A binder for this site on the anti-sigma F factor antagonist from Thermoanaerobacteraceae has to satisfy several kinds of chemistry at once. Helices present hydrophobic side chains and exposed glycines, bordered by lysines and arginines, while nearby loops mix acids with histidines and a phenylalanine. The problem is to cover the greasy parts without stranding the polar groups beside them.

The target: MGAKFSKKDSTLVVKIEGELDHHEAERVKRAIDEEYEKKSCKNMIFELKNLTFMDSSGIGVIIGRYKKVKNNGGKVAIVNANQHLKKVIEVSGLLRIIKCYNSLEEAIKDM

The starting antibody Fv: VH: EVQLQQSGPELVKPGASVKISCKASGYDSDDFQMNWMKQSPEKSLEWIGEIIIILDKTTDNQKFKAKATLTVDKSSSTAYMQLKSLTSEDSAVYYCARDSLRYWGQGTSVTVSS VL: DIVLTQSPASLAVSLGQRATISCRASESVKSGNSDRLQWYQQKPGQPPKVLIYAASKLFSGVPARFSGSGSGTDFSLNIHPVEEDDIAMYFCQQYKKRPVTFGGGTKLEIK

Predicted structure:
Amino acid sequence: MGAKFSKKDSTLVVKIEGELDHHEAERVKRAIDEEYEKKSCKNMIFELKNLTFMDSSGIGVIIGRYKKVKNNGGKVAIVNANQHLKKVIEVSGLLRIIKCYNSLEEAIKDM
Amino acid sequence: EVQLQQSGPELVKPGASVKISCKASGYDSDDFQMNWMKQSPEKSLEWIGEIIIILDKTTDNQKFKAKATLTVDKSSSTAYMQLKSLTSEDSAVYYCARDSLRYWGQGTSVTVSS
Amino acid sequence: DIVLTQSPASLAVSLGQRATISCRASESVKSGNSDRLQWYQQKPGQPPKVLIYAASKLFSGVPARFSGSGSGTDFSLNIHPVEEDDIAMYFCQQYKKRPVTFGGGTKLEIK
Repeated sequence: MGAKFSKKDSTLVVKIEGELDHHEAERVKRAIDEEYEKKSCKNMIFELKNLTFMDSSGIGVIIGRYKKVKNNGGKVAIVNANQHLKKVIEVSGLLRIIKCYNSLEEAIKDM
Repeated sequence: EVQLQQSGPELVKPGASVKISCKASGYDSDDFQMNWMKQSPEKSLEWIGEIIIILDKTTDNQKFKAKATLTVDKSSSTAYMQLKSLTSEDSAVYYCARDSLRYWGQGTSVTVSS
Repeated sequence: DIVLTQSPASLAVSLGQRATISCRASESVKSGNSDRLQWYQQKPGQPPKVLIYAASKLFSGVPARFSGSGSGTDFSLNIHPVEEDDIAMYFCQQYKKRPVTFGGGTKLEIK
């Protein structure tokens, strides 16, 4: 479906719903970049509660935003991924660079 | 949009090695995975493997694990595939591709002849 | 590995008529809410170009005369009306499981 945004202090919360595949990836990453820049955010949290599918293009959206945020001196986290998505995240290798939390509150605490 | 530029055609002898380059440019070009495909003269396509630059992770099709080695130069956004111990069965067009095979390079023809 | 079998291997169709290409998978390619099947067009001397993703969804910029259908293991690509620009090879490809696999291809010619 797409991305919805909210801001908590200097952290952009990116809520991604439905599927993040090669069709959606290009539109979603551009929307994230515009919002991150417009709101002058430092950190970014991916809220994945309602994300049902993610392929390698979706992994690329997360990796690309990680690099942009890190270059800006910020941190990136993932929250609320379901069991299936947790396995996808683990197999992808994302846990080498991004920490997953079970709640938004836990992630913000580490920001 | 990502653009992928591959190195030129190769004519090589049996038993030799060849190294094919794929340089990415454009939006997010240095953050994405790179896939490699083989297209035989009979036009069948086979996935060789994938390397994800920032994760330093390589996933190989088991069929090609002994044949192909995937590497990356992060500073130039260039992926490489080395094919070794070449035989006539390795003669094909090789493609790089990324973003779930949405963006493709122009192809590199490898011809192995005695 | 998931084996994809295309039929026919070649097809000759008059301008303005319908071309139908079949792709059968050795096991279901459904994952999440969608079938993980793509269709590609490849013209001589060029790399493949994606037409259809998720079995039935058109990629941006692809003419509406291309359509995809099917679910599970049986899929079809339809081209109606066929135009001269459609002379090419057509491939199905699954992205449910690694290794990603392709069908053997179908050559479309104008009669």

Residues are numbered sequentially along each chain, and the antibody's are marked heavy or light. Every structure and every shift in binding here comes from computation, not measurement. Each trial modifies the best design so far, called the baseline.

## Trial 1: Heavy 32 and 56

Heavy Phe32Asn/Asp56Leu is set against the baseline, and its predicted binding is far inferior. Heavy Phe32 rests on the target's Gly60, while heavy Asp56 only grazes its Arg96. The variant cannot be placed reliably. Losing a ring that covers the glycine may hurt, but the two replacements cannot be judged separately.

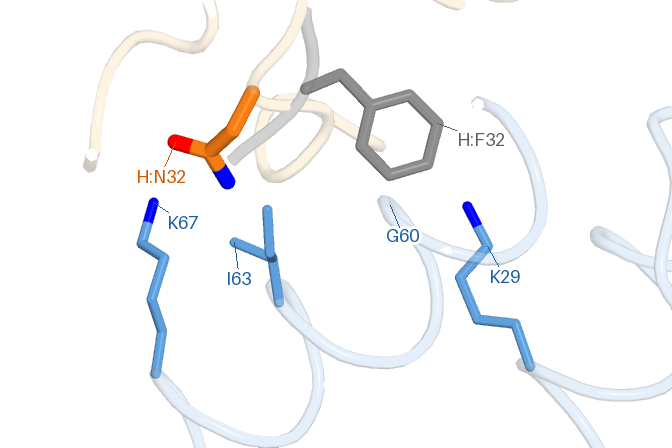
Heavy Phe32Asn, with the old side chain in gray, the new one in orange, and target Lys29, Gly60, Ile63 and Lys67 in blue. Only one of the repeated predictions is pictured each time, with dashes for its possible hydrogen bonds; the discussion ignores those that don't recur across predictions.

## Trial 2: Heavy 28 and 31

The heavy Asp28Tyr/Asp31His mutant is expected to bind much less avidly than the baseline. In CDR-H1, Asp28 forms salt bridges with target Lys29 and Arg65, and Asp31 sits against target Gly64. No dependable arrangement emerges afterward, perhaps because removing both acids spoils the charge match with these basic helices.

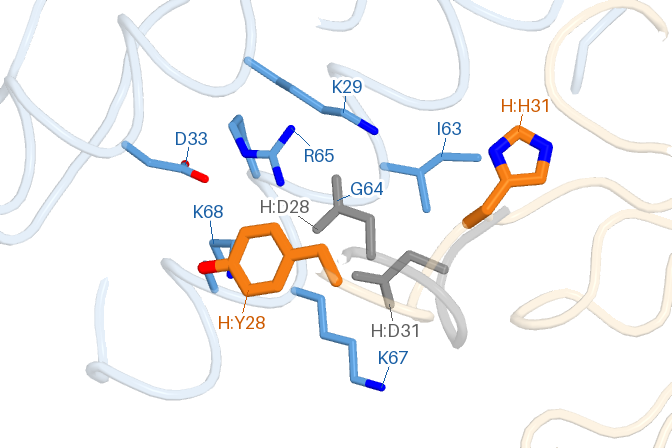
Heavy Asp28Tyr/Asp31His laid onto the baseline pose, near target Lys29, Gly64, Arg65 and Lys67.

## Trial 3: Heavy 32 and light 59

Given heavy Phe32His/light Phe59Glu, the model expects improved binding. The histidine keeps a flat ring on target Gly60, while light Glu59 trades packing against target His22 for a hydrogen bond to it. Light Ser34 also gains a hydrogen bond to target Glu19. Better polar pairing may explain the gain, and both replacements enter the baseline.

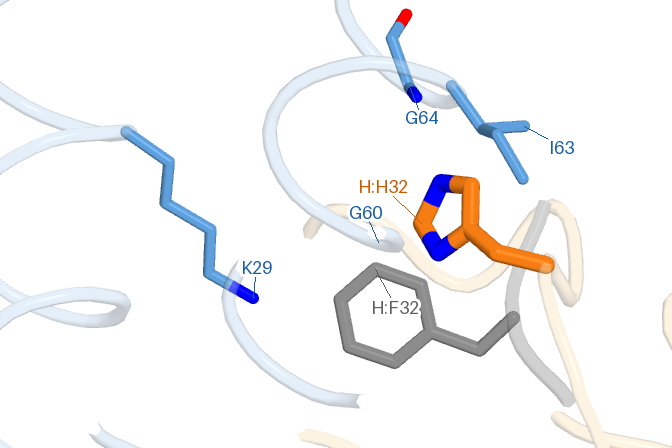
Heavy Phe32His with target Lys29, Gly60, Ile63 and Gly64.

## Trial 4: Heavy 99

Compared with the baseline, heavy Asp99Tyr has inferior predicted binding. This CDR-H3 aspartate lies near the like-charged target Glu26, but its backbone hydrogen-bonds to target Ser57. Tyrosine removes the charge and loses that bond, only brushing target His22 and Ser57. Heavy Tyr27 and Asp28 lose contacts too, suggesting that the bulky ring disturbs the wider fit.

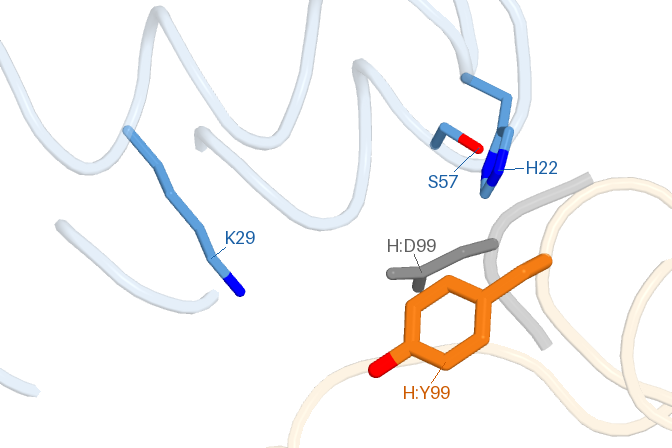
Heavy Asp99Tyr with target His22, Lys29 and Ser57.

## Trial 5: Light 36 and 53

Light Arg36Leu/Tyr53Lys is predicted to bind far less avidly than the baseline. Light Arg36 forms a salt bridge with target Glu19 and leans on target Phe53, while light Tyr53, a framework residue, covers target His22 and His23. The variant's position is uncertain. Leucine cannot make the bridge, though the lysine may also contribute to the decline.

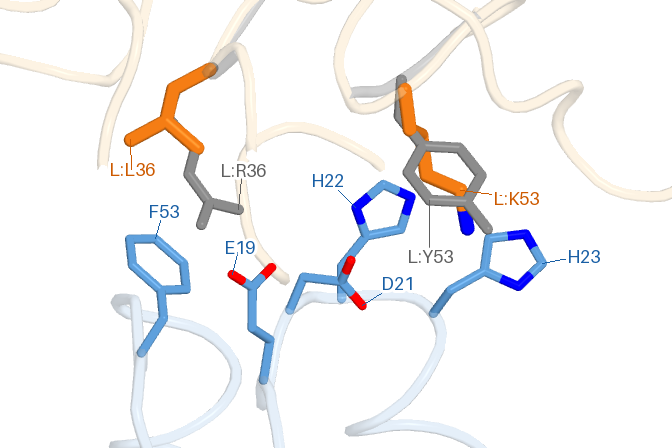
Light Arg36Leu/Tyr53Lys laid onto the baseline pose, near target Glu19, His22, His23 and Phe53.

## Trial 6: Heavy 28 and 99, light 53

With heavy Asp28Trp/heavy Asp99Val/light Tyr53Trp, expected binding is greatly diminished. The original residues supply, respectively, salt bridges to target Lys29 and Arg65, a backbone bond to target Ser57, and cover for the target's histidine pair. No trustworthy complex results, so lost charge and added bulk both remain possible causes.

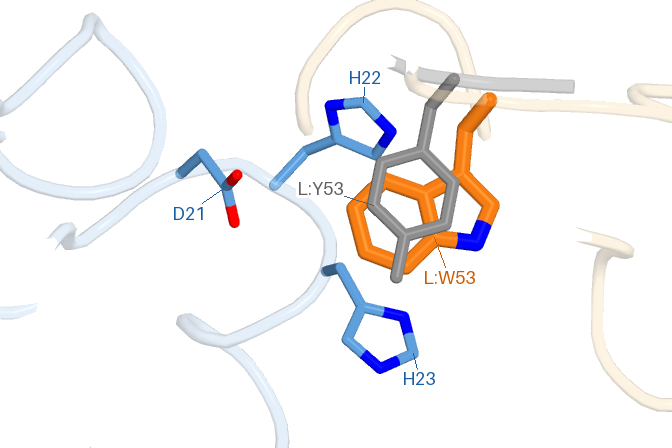
Light Tyr53Trp with target Asp21, His22 and His23.

## Trial 7: Light 33

Set against the baseline, light Asn33Lys is indistinguishable in predicted binding. Both residues hydrogen-bond to target Glu19 through their backbone, which probably explains why a new positive charge near that acid adds nothing. The baseline keeps its asparagine.

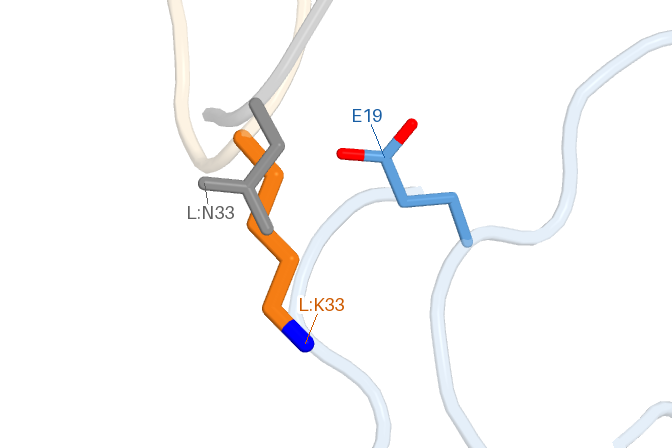
Light Asn33Lys beside target Glu19.

## Trial 8: Heavy 27, light 36 and 60

The heavy Tyr27Ser/light Arg36Gln/light Ser60Pro mutant is expected to bind much more weakly than the baseline. Heavy Tyr27 lies against target Lys29 and Arg30 and hydrogen-bonds to target Asp33, whereas light Ser60 hardly reaches target His23. The new contacts cannot be read with confidence. Light Arg36 and its salt bridge are removed again, a suggestive pattern that does not isolate the cause.

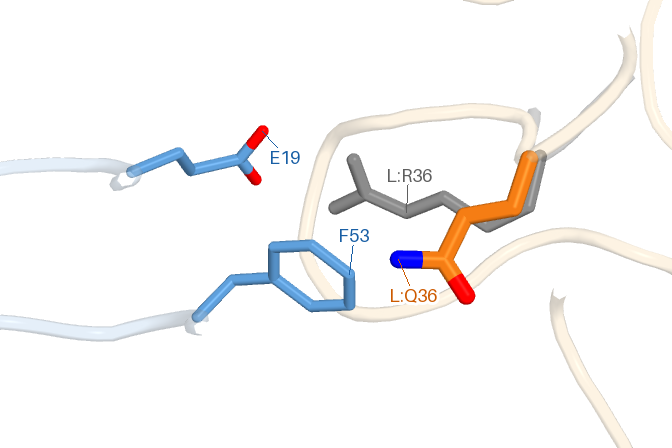
Light Arg36Gln laid onto the baseline pose, near target Glu19 and Phe53.

## Trial 9: Light 31 and 53

Given light Ser31Ala/Tyr53Arg, the model expects diminished binding. The alanine settles onto target Phe53, which the serine only skims. The arginine keeps the tyrosine's contact with target His22 but gives up His23. Elsewhere, light Arg36 gains a salt bridge to target Asp21, and heavy Ser100 loses its backbone bond to target Ser57. The losses apparently outweigh the gains.

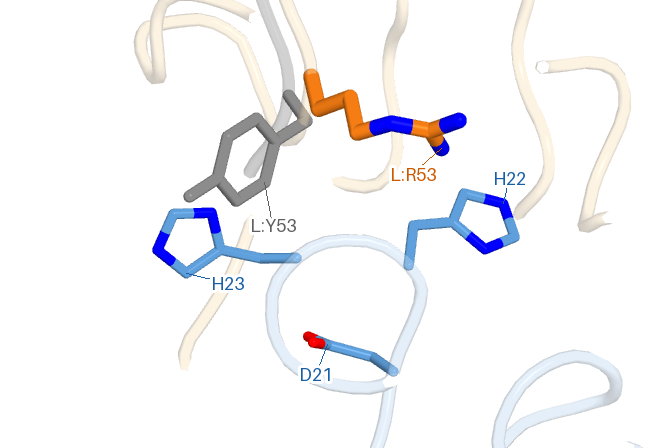
Light Tyr53Arg with target Asp21, His22 and His23.

## Trial 10: Heavy 102 and light 53

Heavy Arg102Met/light Tyr53Ile roughly matches the baseline in computed binding and is not kept. Methionine sits against target His22 as the arginine does. Isoleucine also retains that histidine while losing target His23, so the same loss alone is unlikely to explain the previous trial. An uncharged side chain may suit light position 53 better than a positive one.

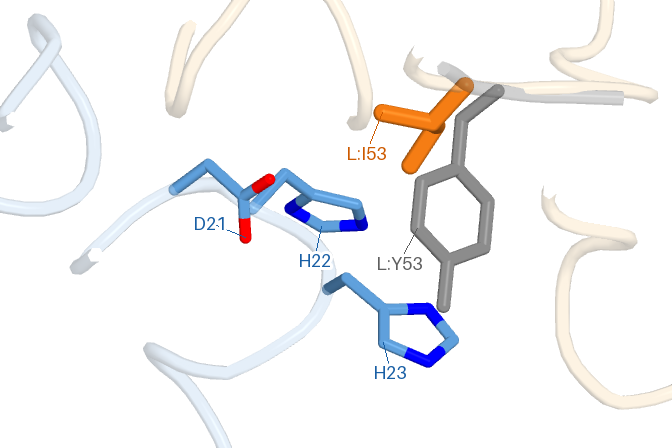
Light Tyr53Ile with target Asp21, His22 and His23.

## Trial 11: Heavy 54 and light 34

Heavy Ile54Phe/light Ser34Asn is predicted to bind more avidly than the baseline. In CDR-H2, the isoleucine touches target Ile63 and Tyr66, and phenylalanine extends that reach to target Lys67 and Ile97. Light Asn34 preserves the hydrogen bond to target Glu19. Fuller coverage of the hydrophobic patch is a plausible reason, although the replacements are not separated. Both carry forward, even as heavy Tyr27 and Asp28 shed contacts.

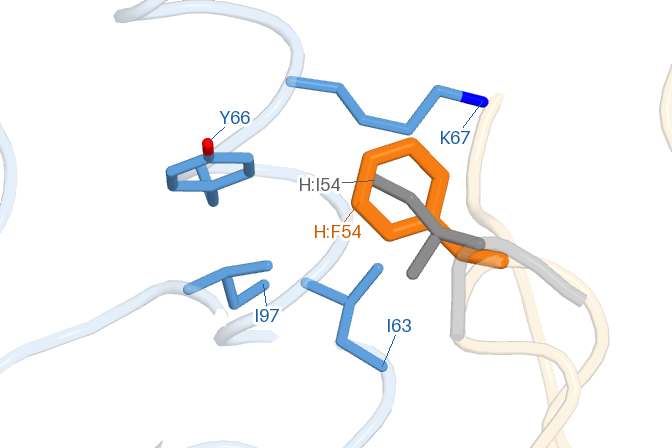
Heavy Ile54Phe with target Ile63, Tyr66, Lys67 and Ile97.

## Trial 12: Heavy 30

With heavy Asp30Glu, the model expects improved binding. The aspartate pairs with target Lys67 in the starting design but has no stable partner in the current baseline. Glutamate restores the salt bridge, probably because its extra methylene carries the charge farther. Heavy Asp28 also regains a bridge to target Lys29. The replacement is kept.

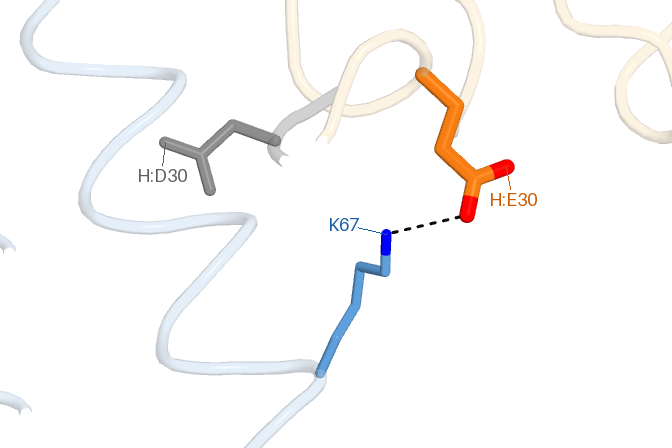
Heavy Asp30Glu beside target Lys67, with the old binder laid onto the new pose.

## Trial 13: Heavy 53, 58 and 100

Against the baseline, heavy Ile53Pro/Thr58Ile/Ser100Pro shows superior predicted binding. Heavy positions 53 and 58 make no lasting target contact before or after. Heavy Pro100 exchanges the serine's hydrogen bond to target Asp55 for packing against target His22, and heavy Asp99 now rests on target Ser56. The prolines may stiffen their loops in useful shapes, but no single replacement can be credited. All three join the baseline.

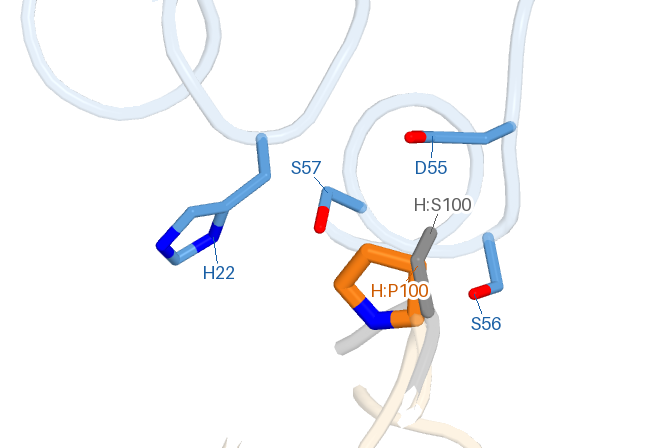
Heavy Ser100Pro with target His22, Asp55, Ser56 and Ser57.

## Trial 14: Light 59

The light Glu59His mutant is expected to bind far less avidly than the baseline. By now the glutamate hydrogen-bonds to target His23, which the new histidine scarcely touches. A carboxylate is a strong hydrogen-bond acceptor, and this lone replacement suggests that the pairing matters a great deal. Glutamate stays.

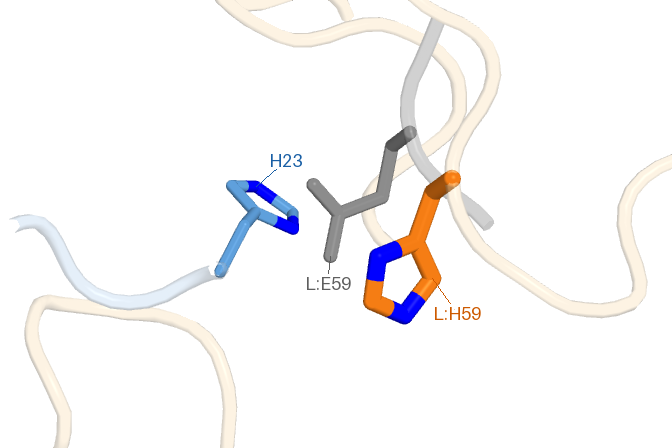
Light Glu59His beside target His23.

## Trial 15: Heavy 33 and 52, light 56

Given heavy Gln33Pro/heavy Ile52Leu/light Ser56Thr, expected binding is essentially unaltered. The proline stays against target Ser56 but lacks the glutamine's hydrogen bond. The leucine meets target Ile63 more fully than the isoleucine, while light position 56 remains without a regular partner. Heavy Leu55 and Asp56 lose contacts with target Leu94 and Arg96, respectively. Gains and losses may cancel, and the baseline stands.

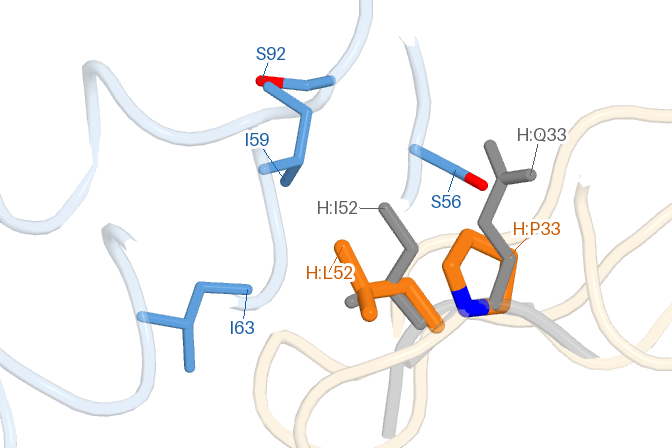
Heavy Gln33Pro/Ile52Leu with target Ser56, Ile59, Ile63 and Ser92.

## What this target wants

The best design comes from trial 13, with predicted binding far better than at the start. It carries heavy Asp30Glu/Phe32His/Ile53Pro/Ile54Phe/Thr58Ile/Ser100Pro and light Ser34Asn/Phe59Glu.

Its sequence: VH: EVQLQQSGPELVKPGASVKISCKASGYDSEDHQMNWMKQSPEKSLEWIGEIIPFLDKITDNQKFKAKATLTVDKSSSTAYMQLKSLTSEDSAVYYCARDPLRYWGQGTSVTVSS VL: DIVLTQSPASLAVSLGQRATISCRASESVKSGNNDRLQWYQQKPGQPPKVLIYAASKLESGVPARFSGSGSGTDFSLNIHPVEEDDIAMYFCQQYKKRPVTFGGGTKLEIK

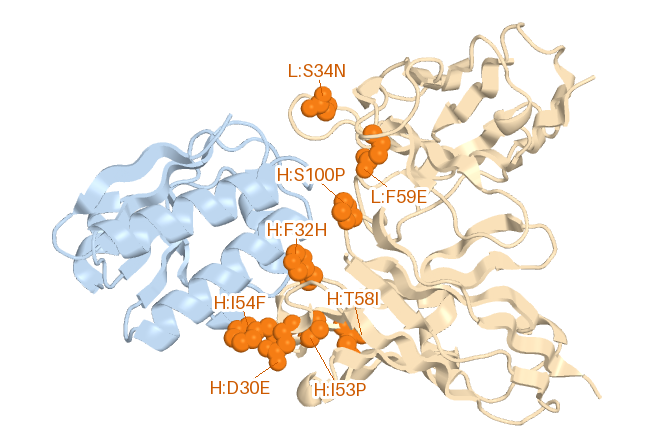
The final complex, with the target in pale blue, the binder in pale orange, and side chains that differ from the start as orange spheres.

The predictions most clearly favor well-placed acids: glutamate at heavy 30 for target Lys67, and at light 59 for target His23. Each is supported by a single replacement.

Evidence from grouped replacements is less direct. It favors phenylalanine at heavy 54, which joins heavy Leu55 in covering the target's Ile63 and Ile97, and proline at heavy 100 against target His22. It also favors keeping light Arg36 against target Glu19 and Phe53, a hydrogen-bond donor at light 34, and a ring at heavy 32.

The predictions discourage tyrosine at heavy 99 and histidine at light 59. More tentatively, they argue against stripping acids from CDR-H1 or putting a positive charge at light 53.